# A nanobody interface on the response regulator CheY

A binder that settles on a mixed surface must cover nonpolar side chains while finding partners for the charges and backbone groups it takes away from water. The site studied here, on the chemotaxis response regulator CheY from Gracilibacillus, poses this problem across helices, strands and loops. All structures and binding outcomes below are computed, with no measured affinity behind them.

Target sequence: MKKTVIIADDSRFMRHWLKQTIEKHHYLVIAEASTGLESIKAYQQHKPDIIILDIIMPKSNGLDALKKIKGLDPCANVIMVSSLATHDNVTRALHHGAKDFIIKPHFHNLIQIMDNIFD

Starting nanobody: EVQLLESGGGLVQPGGSLRLSCAASGRTSRIRAMGWFRQAPGKGREFVATIAWGIDFTYYGDSVKGRFTISRDNSKNTAYLQMNSLRAEDTAVYYCAAAKGLPALFHSPEGYAYWGQGTQVTVSS

Structure prediction before any mutation:
């Protein structure tokens, strides 16, 4: 049975690319979000096995969405994505319970990171 | 399975330096972070340092910050701990540890799935 994924990123092209990549590997993207608020709502509605969550989205902050999702579900598996892995951003993401962190556009480790969650 | 092998421990005078190595073997593609913990006689394990695989991230325990530097060599699947300005209080068995995901609490042993056998560091005047 495939593990389910939500992708939260404001870029339609990034969401399309991620979906194509993920669905080649026994994962199913069951919802997409383009804002932090949408990501929280989608998480509550679908309860995915993984949510991939961009830190920087217009009019929203992915770190705030991470905090809310982990508050609603402490077992949530959240992988953070960012164009910039500053020490502060990585530290804050891990502090708030993110499972892992990826720097755009270096997604070559994404599938291994996802697989490690269920190992 | 991942196996970790520490080396580079030994006896050194206060103010001296040592470099520890931790070589990973087996299913090393699963490693997302490597680090060191240390245990002095009669004490619990103390976090020393960790380095992430695939991002530029390091984190240090307060007692070693500024004196120790963690680094890695991806081609050898090896992490290094450069220990400078050593003090008697640094005397301990140093354990290498590896995590399958970036630990939520990287100073907590529970975040690390694989452990080495340890290498002794003794700092004596």
């Amino acid at each position: 049975m495939k593990k389910t994924v939500i992708i939260a990123d404001d870029s339609r092209f990034m969401r399309h690319w991620l979906k194509q990549t993920i669905e080649k590997h026994h994962y199913l993207v069951i919802a997409e979000a383009s804002t932090g608020l949408e990501s929280i709502k989608a998480y509550q509605q679908h309860k995915p096995d993984i949510i991939i969550l961009d830190i920087i989205m217009p009019k929203s902050n992915g770190l705030d969405a991470l905090k809310k999702i982990k508050g609603l579900d402490p077992c949530a598996n959240v992988i953070m994505v960012s164009s910039l892995a500053t020490h502060d951003n990585v530290t804050r993401a891990l502090h708030h319970g993110a499972k892992d962190f990826i720097i755009k556009p270096h997604f070559h480790n994404l599938i291994q990171i996802m697989d490690n969650i269920f190992d | 399975e991942v196996q970790l092998l520490e080396s580079g421990g030994g006896l050194v005078q206060p103010g001296g330096s040592l470099r520890l190595s931790c070589a990973a073997s087996g299913r090393t593609s699963r490693i997302r972070a490597m680090g060191w913990f240390r245990q002095a006689p009669g004490k619990g394990r103390e976090f020393v340092a960790t380095i992430a695989w695939g991002i530029d991230f390091t984190y240090y325990g307060d007692s070693v910050k500024g004196r120790f530097t963690i680094s890695r060599d991806n081609s050898k699947n090896t992490a290094y701990l450069q220990m400078n300005s050593l003090r008697a209080e640094d005397t301990a068995v140093y354990y290498c540890a590896a995590a399958k995901g970036l630990p939520a609490l990287f100073h907590s042993p529970e975040g690390y799935a694989y452990w080495g056998q340890g290498t002794q560091v003794t700092v004596s005047s």

Numbering is sequential along each chain, with no antibody scheme applied. Every swap is made in the binder, and each variant is built on and compared with the current lead, initially the starting nanobody.

## The CDR1 and CDR2 contacts

The first variant combines I55W and T58F in CDR2, where I55 rests against target I103 and the T58 backbone hydrogen-bonds to target H87. Given these swaps, it is expected to fall short of the lead in binding. No reliable pose emerges; two added aromatic groups may be too bulky here.

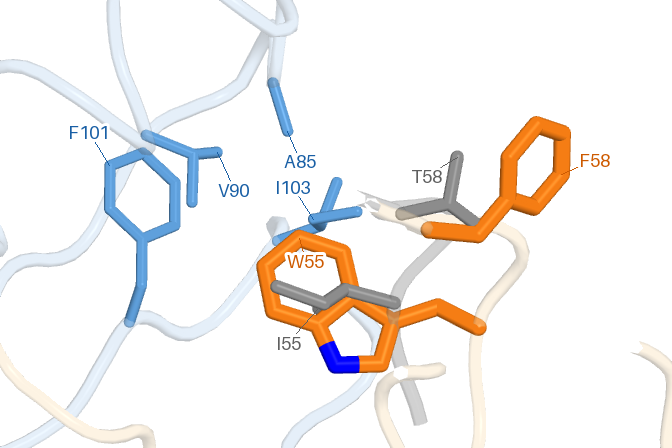
I55W and T58F near target V90, F101 and I103, with old side chains gray, new ones orange and target residues blue. Only one of the repeated predictions is pictured each time, with dashes for its possible hydrogen bonds; the discussion ignores those that don't recur across predictions.

In CDR1, S29L replaces a serine grazing target Q112, and R30L an arginine with a salt bridge to target D119 and a backbone hydrogen bond to N116. With both applied, predicted binding is roughly maintained, and the lead stays. L30 only brushes these residues, while binder I55 gains target F101. The salt bridge appears dispensable in this setting.

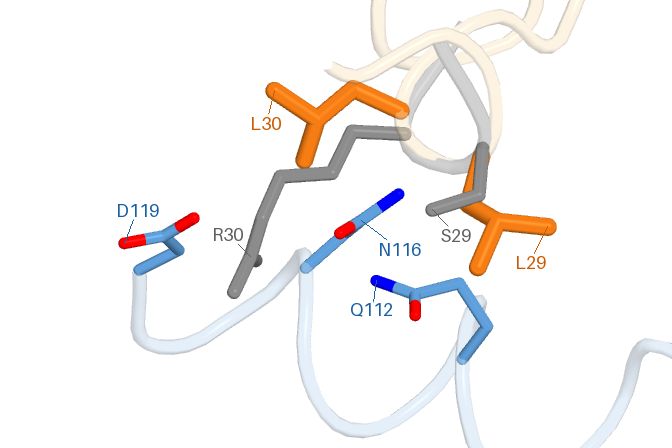
R30L and S29L beside target Q112, N116 and D119.

R32K alters a residue that pairs with target D100 and lies against I113; Y59W enlarges one that skims target H87. According to the prediction, the pair makes the binder worse at holding CheY. The pose is uncertain, so neither lysine's shorter reach nor tryptophan's bulk can be singled out.

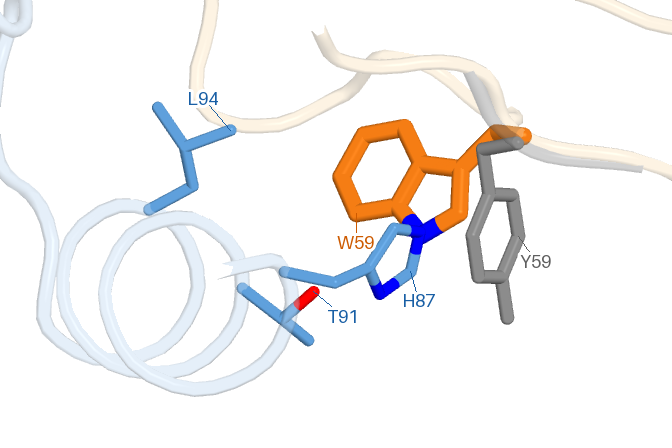
Y59W laid onto the earlier design's pose, near target H87, T91 and L94.

## CDR3 and the surface around target L94

P103N and P109N replace two CDR3 prolines, the first just reaching target L94, the second without steady contact. This variant is expected to surpass the lead in binding by a wide margin, and becomes the current lead. N103 forms a backbone-to-backbone hydrogen bond with target K99, the binder's L102 backbone bonds to target D100, and binder L105 meets target L94. Proline lacks an amide hydrogen and restricts the chain, so its removal plausibly lets CDR3 pair with the target's loop. N109 makes no steady contact, but may contribute indirectly.

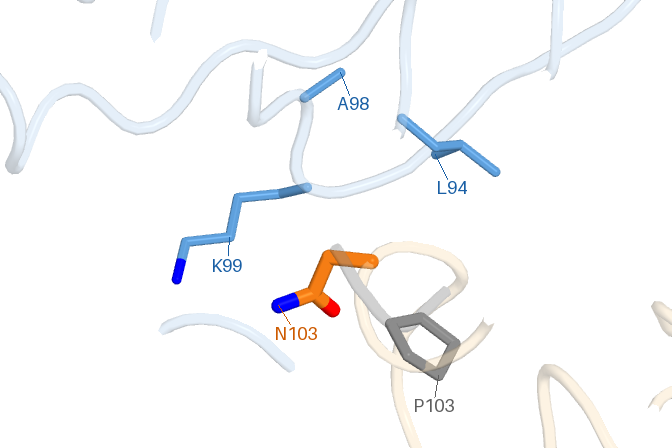
P103N beside target L94, A98 and K99.

N103L removes the asparagine bonded to target K99, while F106L shrinks a ring lying across target T91, L94 and H95. With these applied, binding is predicted to be reduced. L103 meets L94 instead of K99, L106 loses T91, and binder L102 loses its bond to target D100. Nonpolar contact seems a poor substitute for the backbone pairing.

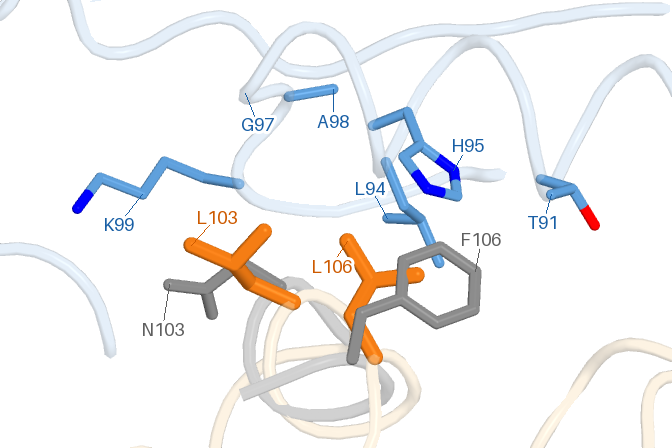
N103L and F106L among target T91, L94, H95 and K99.

F57G deletes the ring covering target H87 and V90, and T58I replaces the threonine whose backbone bonds to H87. The prediction is that they make the binder worse at holding its target. Both new residues merely graze H87. Fresh hydrogen bonds, from binder R32 to the target's F101 backbone and binder Y59 to target T91, apparently fail to compensate.

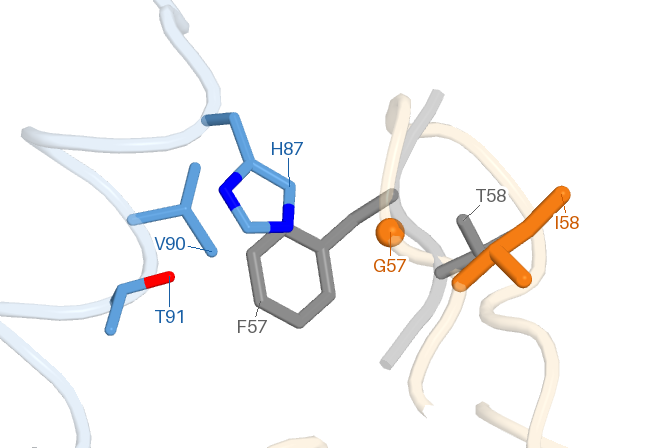
F57G and T58I near target H87, V90 and T91.

F57L trims that same ring, and L102I changes a leucine that contacts target L94 and D100 and bonds through its backbone to K99 and D100. Given both, the variant is expected to fall far short of the lead in binding. L57 still reaches H87 and V90, but I102 loses both hydrogen bonds, and binder N103 loses its own to K99. Isoleucine branches next to the backbone, which may disturb the pairing.

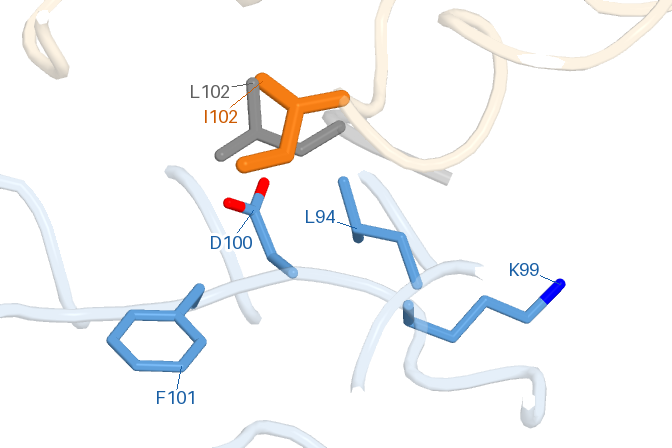
L102I beside target L94, K99, D100 and F101.

## The edge at target N116 and D119

S29A and R30K revisit the serine near target Q112 and the arginine engaging target N116 and D119. With them applied, predicted binding is enhanced, and both pass into the current lead. A29 still grazes Q112, and K30 keeps the backbone bond and salt bridge, so the contacts do not explain the gain.

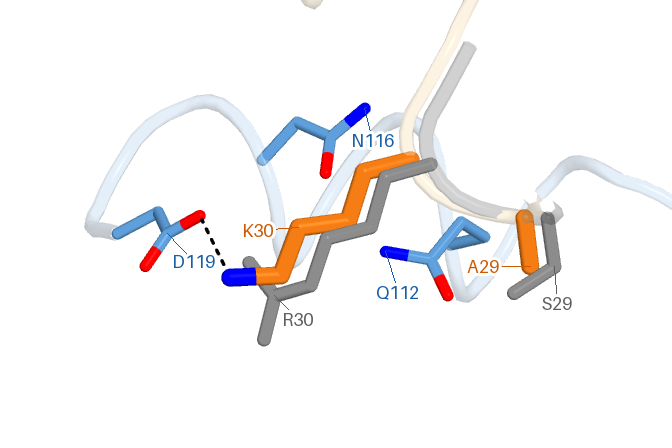
R30K and S29A near target Q112, N116 and D119.

K30R restores the arginine at that salt bridge. It comes with K100G, which strips a binder lysine that leans on target N116, bonds to it through the backbone and pairs with D119. According to the prediction, the binder becomes worse at holding CheY. R30 reproduces the contacts of K30, whereas G100 keeps only the backbone bond. Either swap could be responsible.

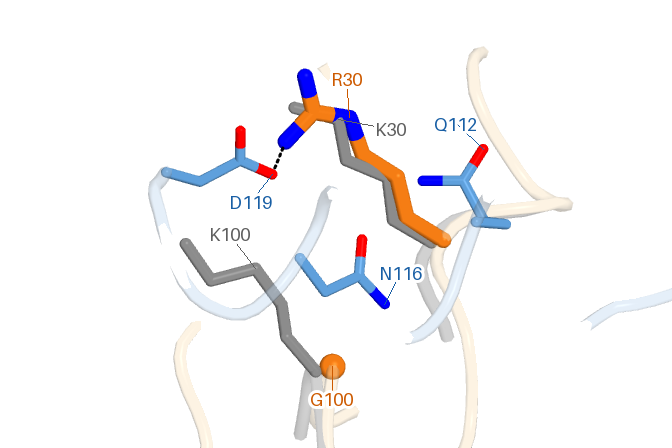
K30R and K100G near target Q112, N116 and D119.

K100G, removing the same lysine contacts, is next joined by L102F, at the leucine touching target L94 and bonded to K99 and D100. The variant is expected to bind far less well than the lead. G100 again retains only its bond to N116. F102 reaches target F101 and keeps the K99 bond but loses that to D100, suggesting that the ring shifts the backbone.

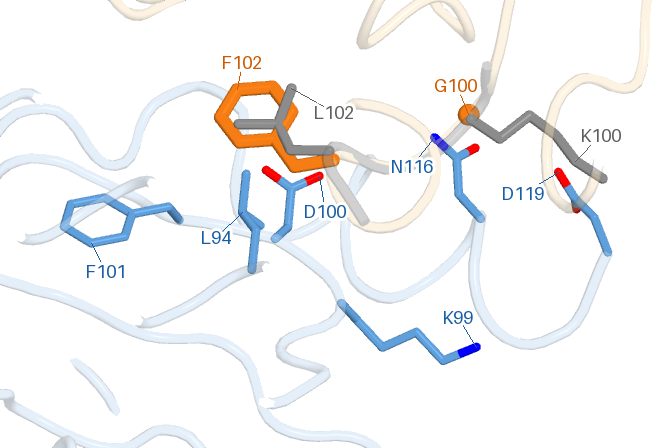
L102F and K100G with target L94, K99, D100, N116 and D119.

## The nonpolar patch and its polar borders

L102F, at the same leucine, now accompanies F106Q, which replaces the ring over target T91, L94 and H95. With both applied, modelled binding is reduced. F102 loses L94 and the D100 hydrogen bond. Q106 touches L94 and bonds to its backbone but gives up T91 and H95, so poorer coverage of the helix may add to the cost.

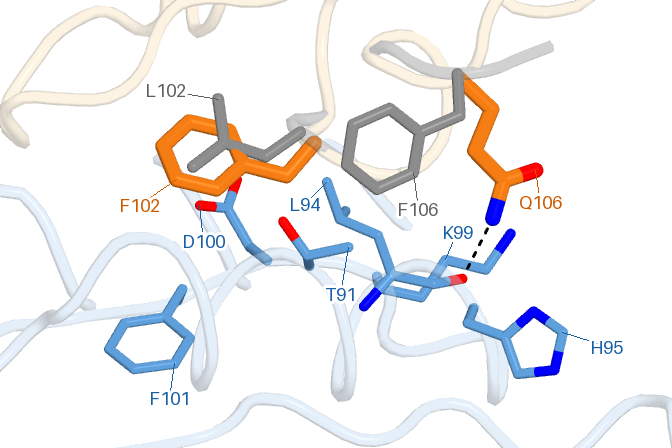
L102F and F106Q near target T91, L94, H95 and D100.

F106L exchanges that ring for leucine, while A113D alters a binder residue with no steady target contact. The prediction leaves the binder about as good at holding CheY, and the lead is unchanged. L106 keeps L94 and H95, D113 stays clear, and binder L102 shifts from target L94 to F101. Leucine thus seems adequate at 106, pointing to N103L as the likelier liability in the earlier pair.

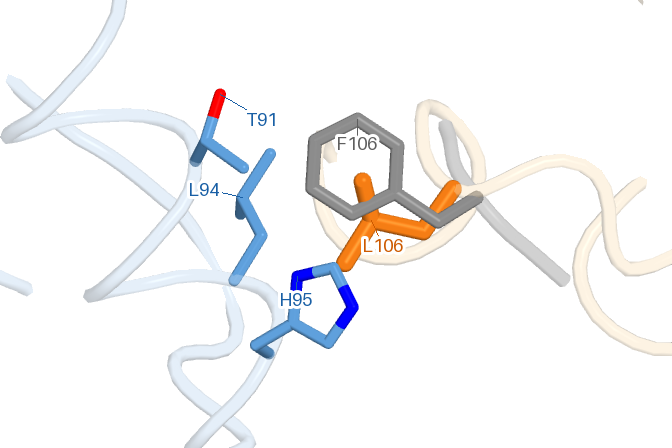
F106L beside target T91, L94 and H95.

R32Y removes the salt bridge to target D100 and alters the contact with I113; G101K adds a side chain where the binder skims target K99 and D100. Given these swaps, the variant is expected to trail the lead badly in binding. No dependable pose results. Lost charge pairing and crowding near the target's loop are both plausible causes.

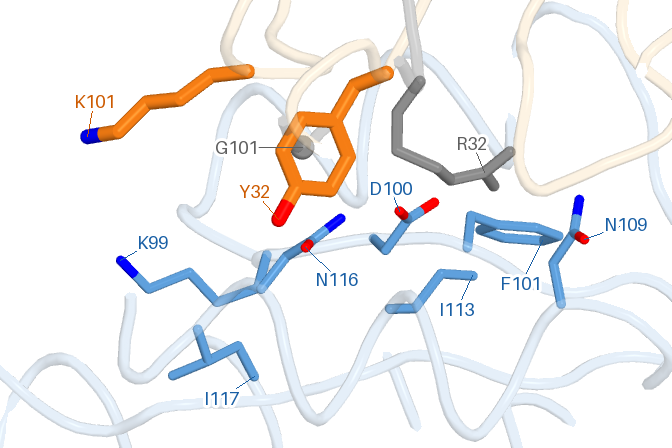
R32Y and G101K near target K99, D100, I113 and N116.

K30N replaces the lysine paired with target D119, and F57N the ring on target H87 and V90. With both applied, predicted binding is greatly reduced. N30 trades the salt bridge for a hydrogen bond to target Q112, and N57 stays against H87 and V90. Since an uncharged residue at 30 was tolerated earlier, the polar amide against valine is the stronger suspect.

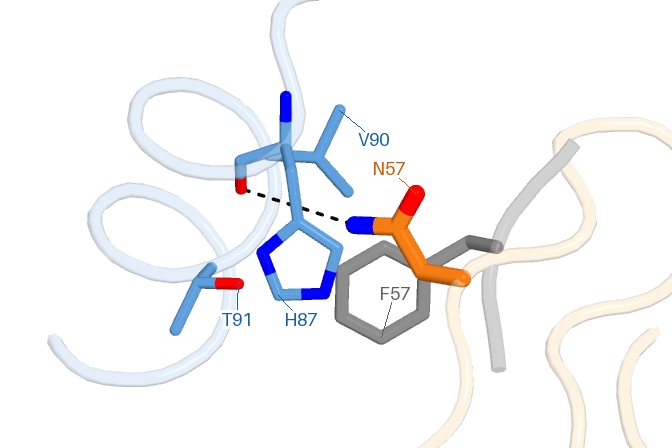
F57N beside target H87, V90 and T91.

I55L changes a residue resting on target V90 and I103, and L102I again replaces the leucine bonded to target K99 and D100. According to the prediction, they make the binder worse at holding its target. L55 exchanges V90 for target F101. I102 keeps its packing but once more loses both backbone bonds, consistent with a cost of branching there.

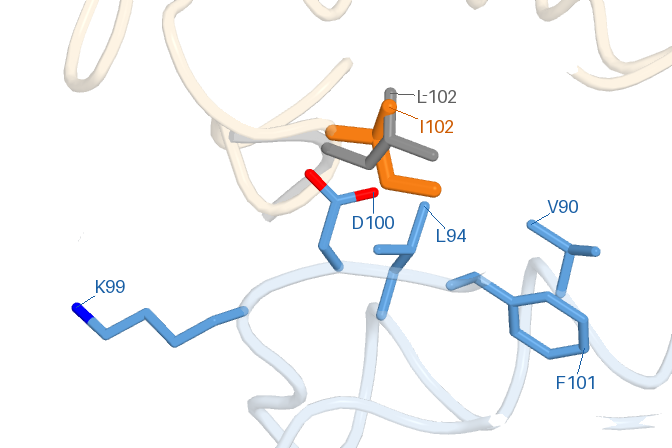
L102I among target V90, L94, K99, D100 and F101.

## CDR3 and its neighbors

K100G removes the lysine engaging target N116 and D119, this time with Y112G, at a binder tyrosine lacking steady target contact. The variant is expected to surpass the lead in binding, and takes its place. G100 keeps the backbone bond to N116. Binder F57 spreads onto target T91 and L94, and binder N103 bonds to the L94 backbone, although binder L105 loses L94. The glycines may let CDR3 settle differently; K100G also appears in poorer variants, so any benefit from it seems to depend on context.

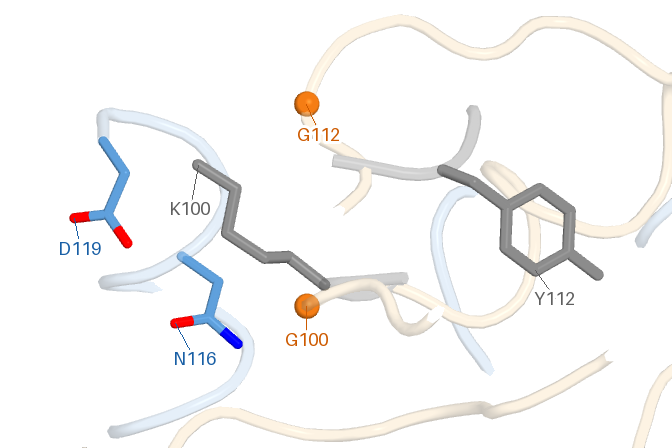
K100G and Y112G, with target N116 and D119.

A52S changes a CDR2 residue without steady target contact, and L102F replaces the leucine lying on target L94 and D100. With these applied, binding is predicted to be sharply reduced. S52 gains no steady contact, while F102 keeps L94 and the K99 bond but loses D100 entirely. The D100 hydrogen bond is missing from every F102 variant, which implicates the ring.

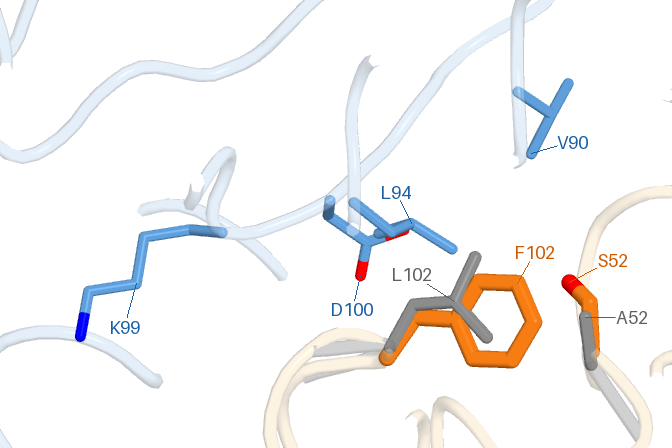
L102F and A52S near target V90, L94, K99 and D100.

## The interface as a whole

The best design carries S29A, R30K, K100G, P103N, P109N and Y112G. Its interface is modelled with confidence, and it is predicted to bind far better than the starting nanobody.

Final sequence: EVQLLESGGGLVQPGGSLRLSCAASGRTAKIRAMGWFRQAPGKGREFVATIAWGIDFTYYGDSVKGRFTISRDNSKNTAYLQMNSLRAEDTAVYYCAAAGGLNALFHSNEGGAYWGQGTQVTVSS

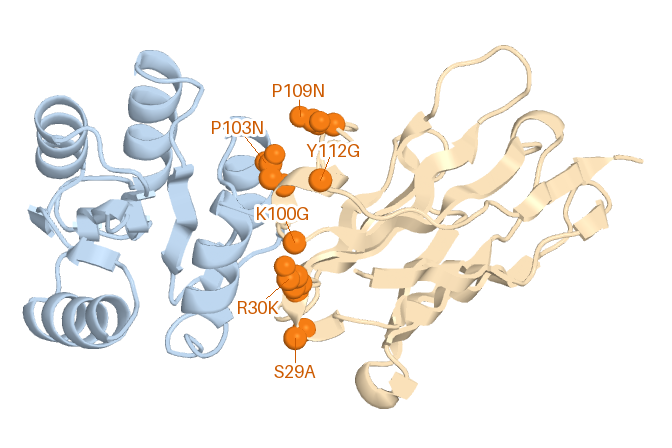
The final complex, with the target pale blue, the binder pale orange and side chains that differ from the start as orange spheres.

The predictions favor a CDR3 that pairs its backbone with target K99 and D100, using leucine at binder position 102 and asparagine at 103. Beside it, they favor nonpolar cover: binder I55 on target V90, F101 and I103, binder F57 across target H87, V90, T91 and L94, and phenylalanine or perhaps leucine at 106 over L94 and H95. At the borders, they favor binder R32 against target D100, lysine with A29 at position 30 facing target D119, and backbone bonds from binder 58 to target H87 and from 30 and 100 to N116. Glycine at 100 is favored only alongside G112.

Because swaps come in pairs, the cautions are inferences. The predictions argue against isoleucine or phenylalanine at binder 102, proline or leucine at 103, smaller or polar residues at 57, replacing R32, and added bulk at 55, 58 or 101.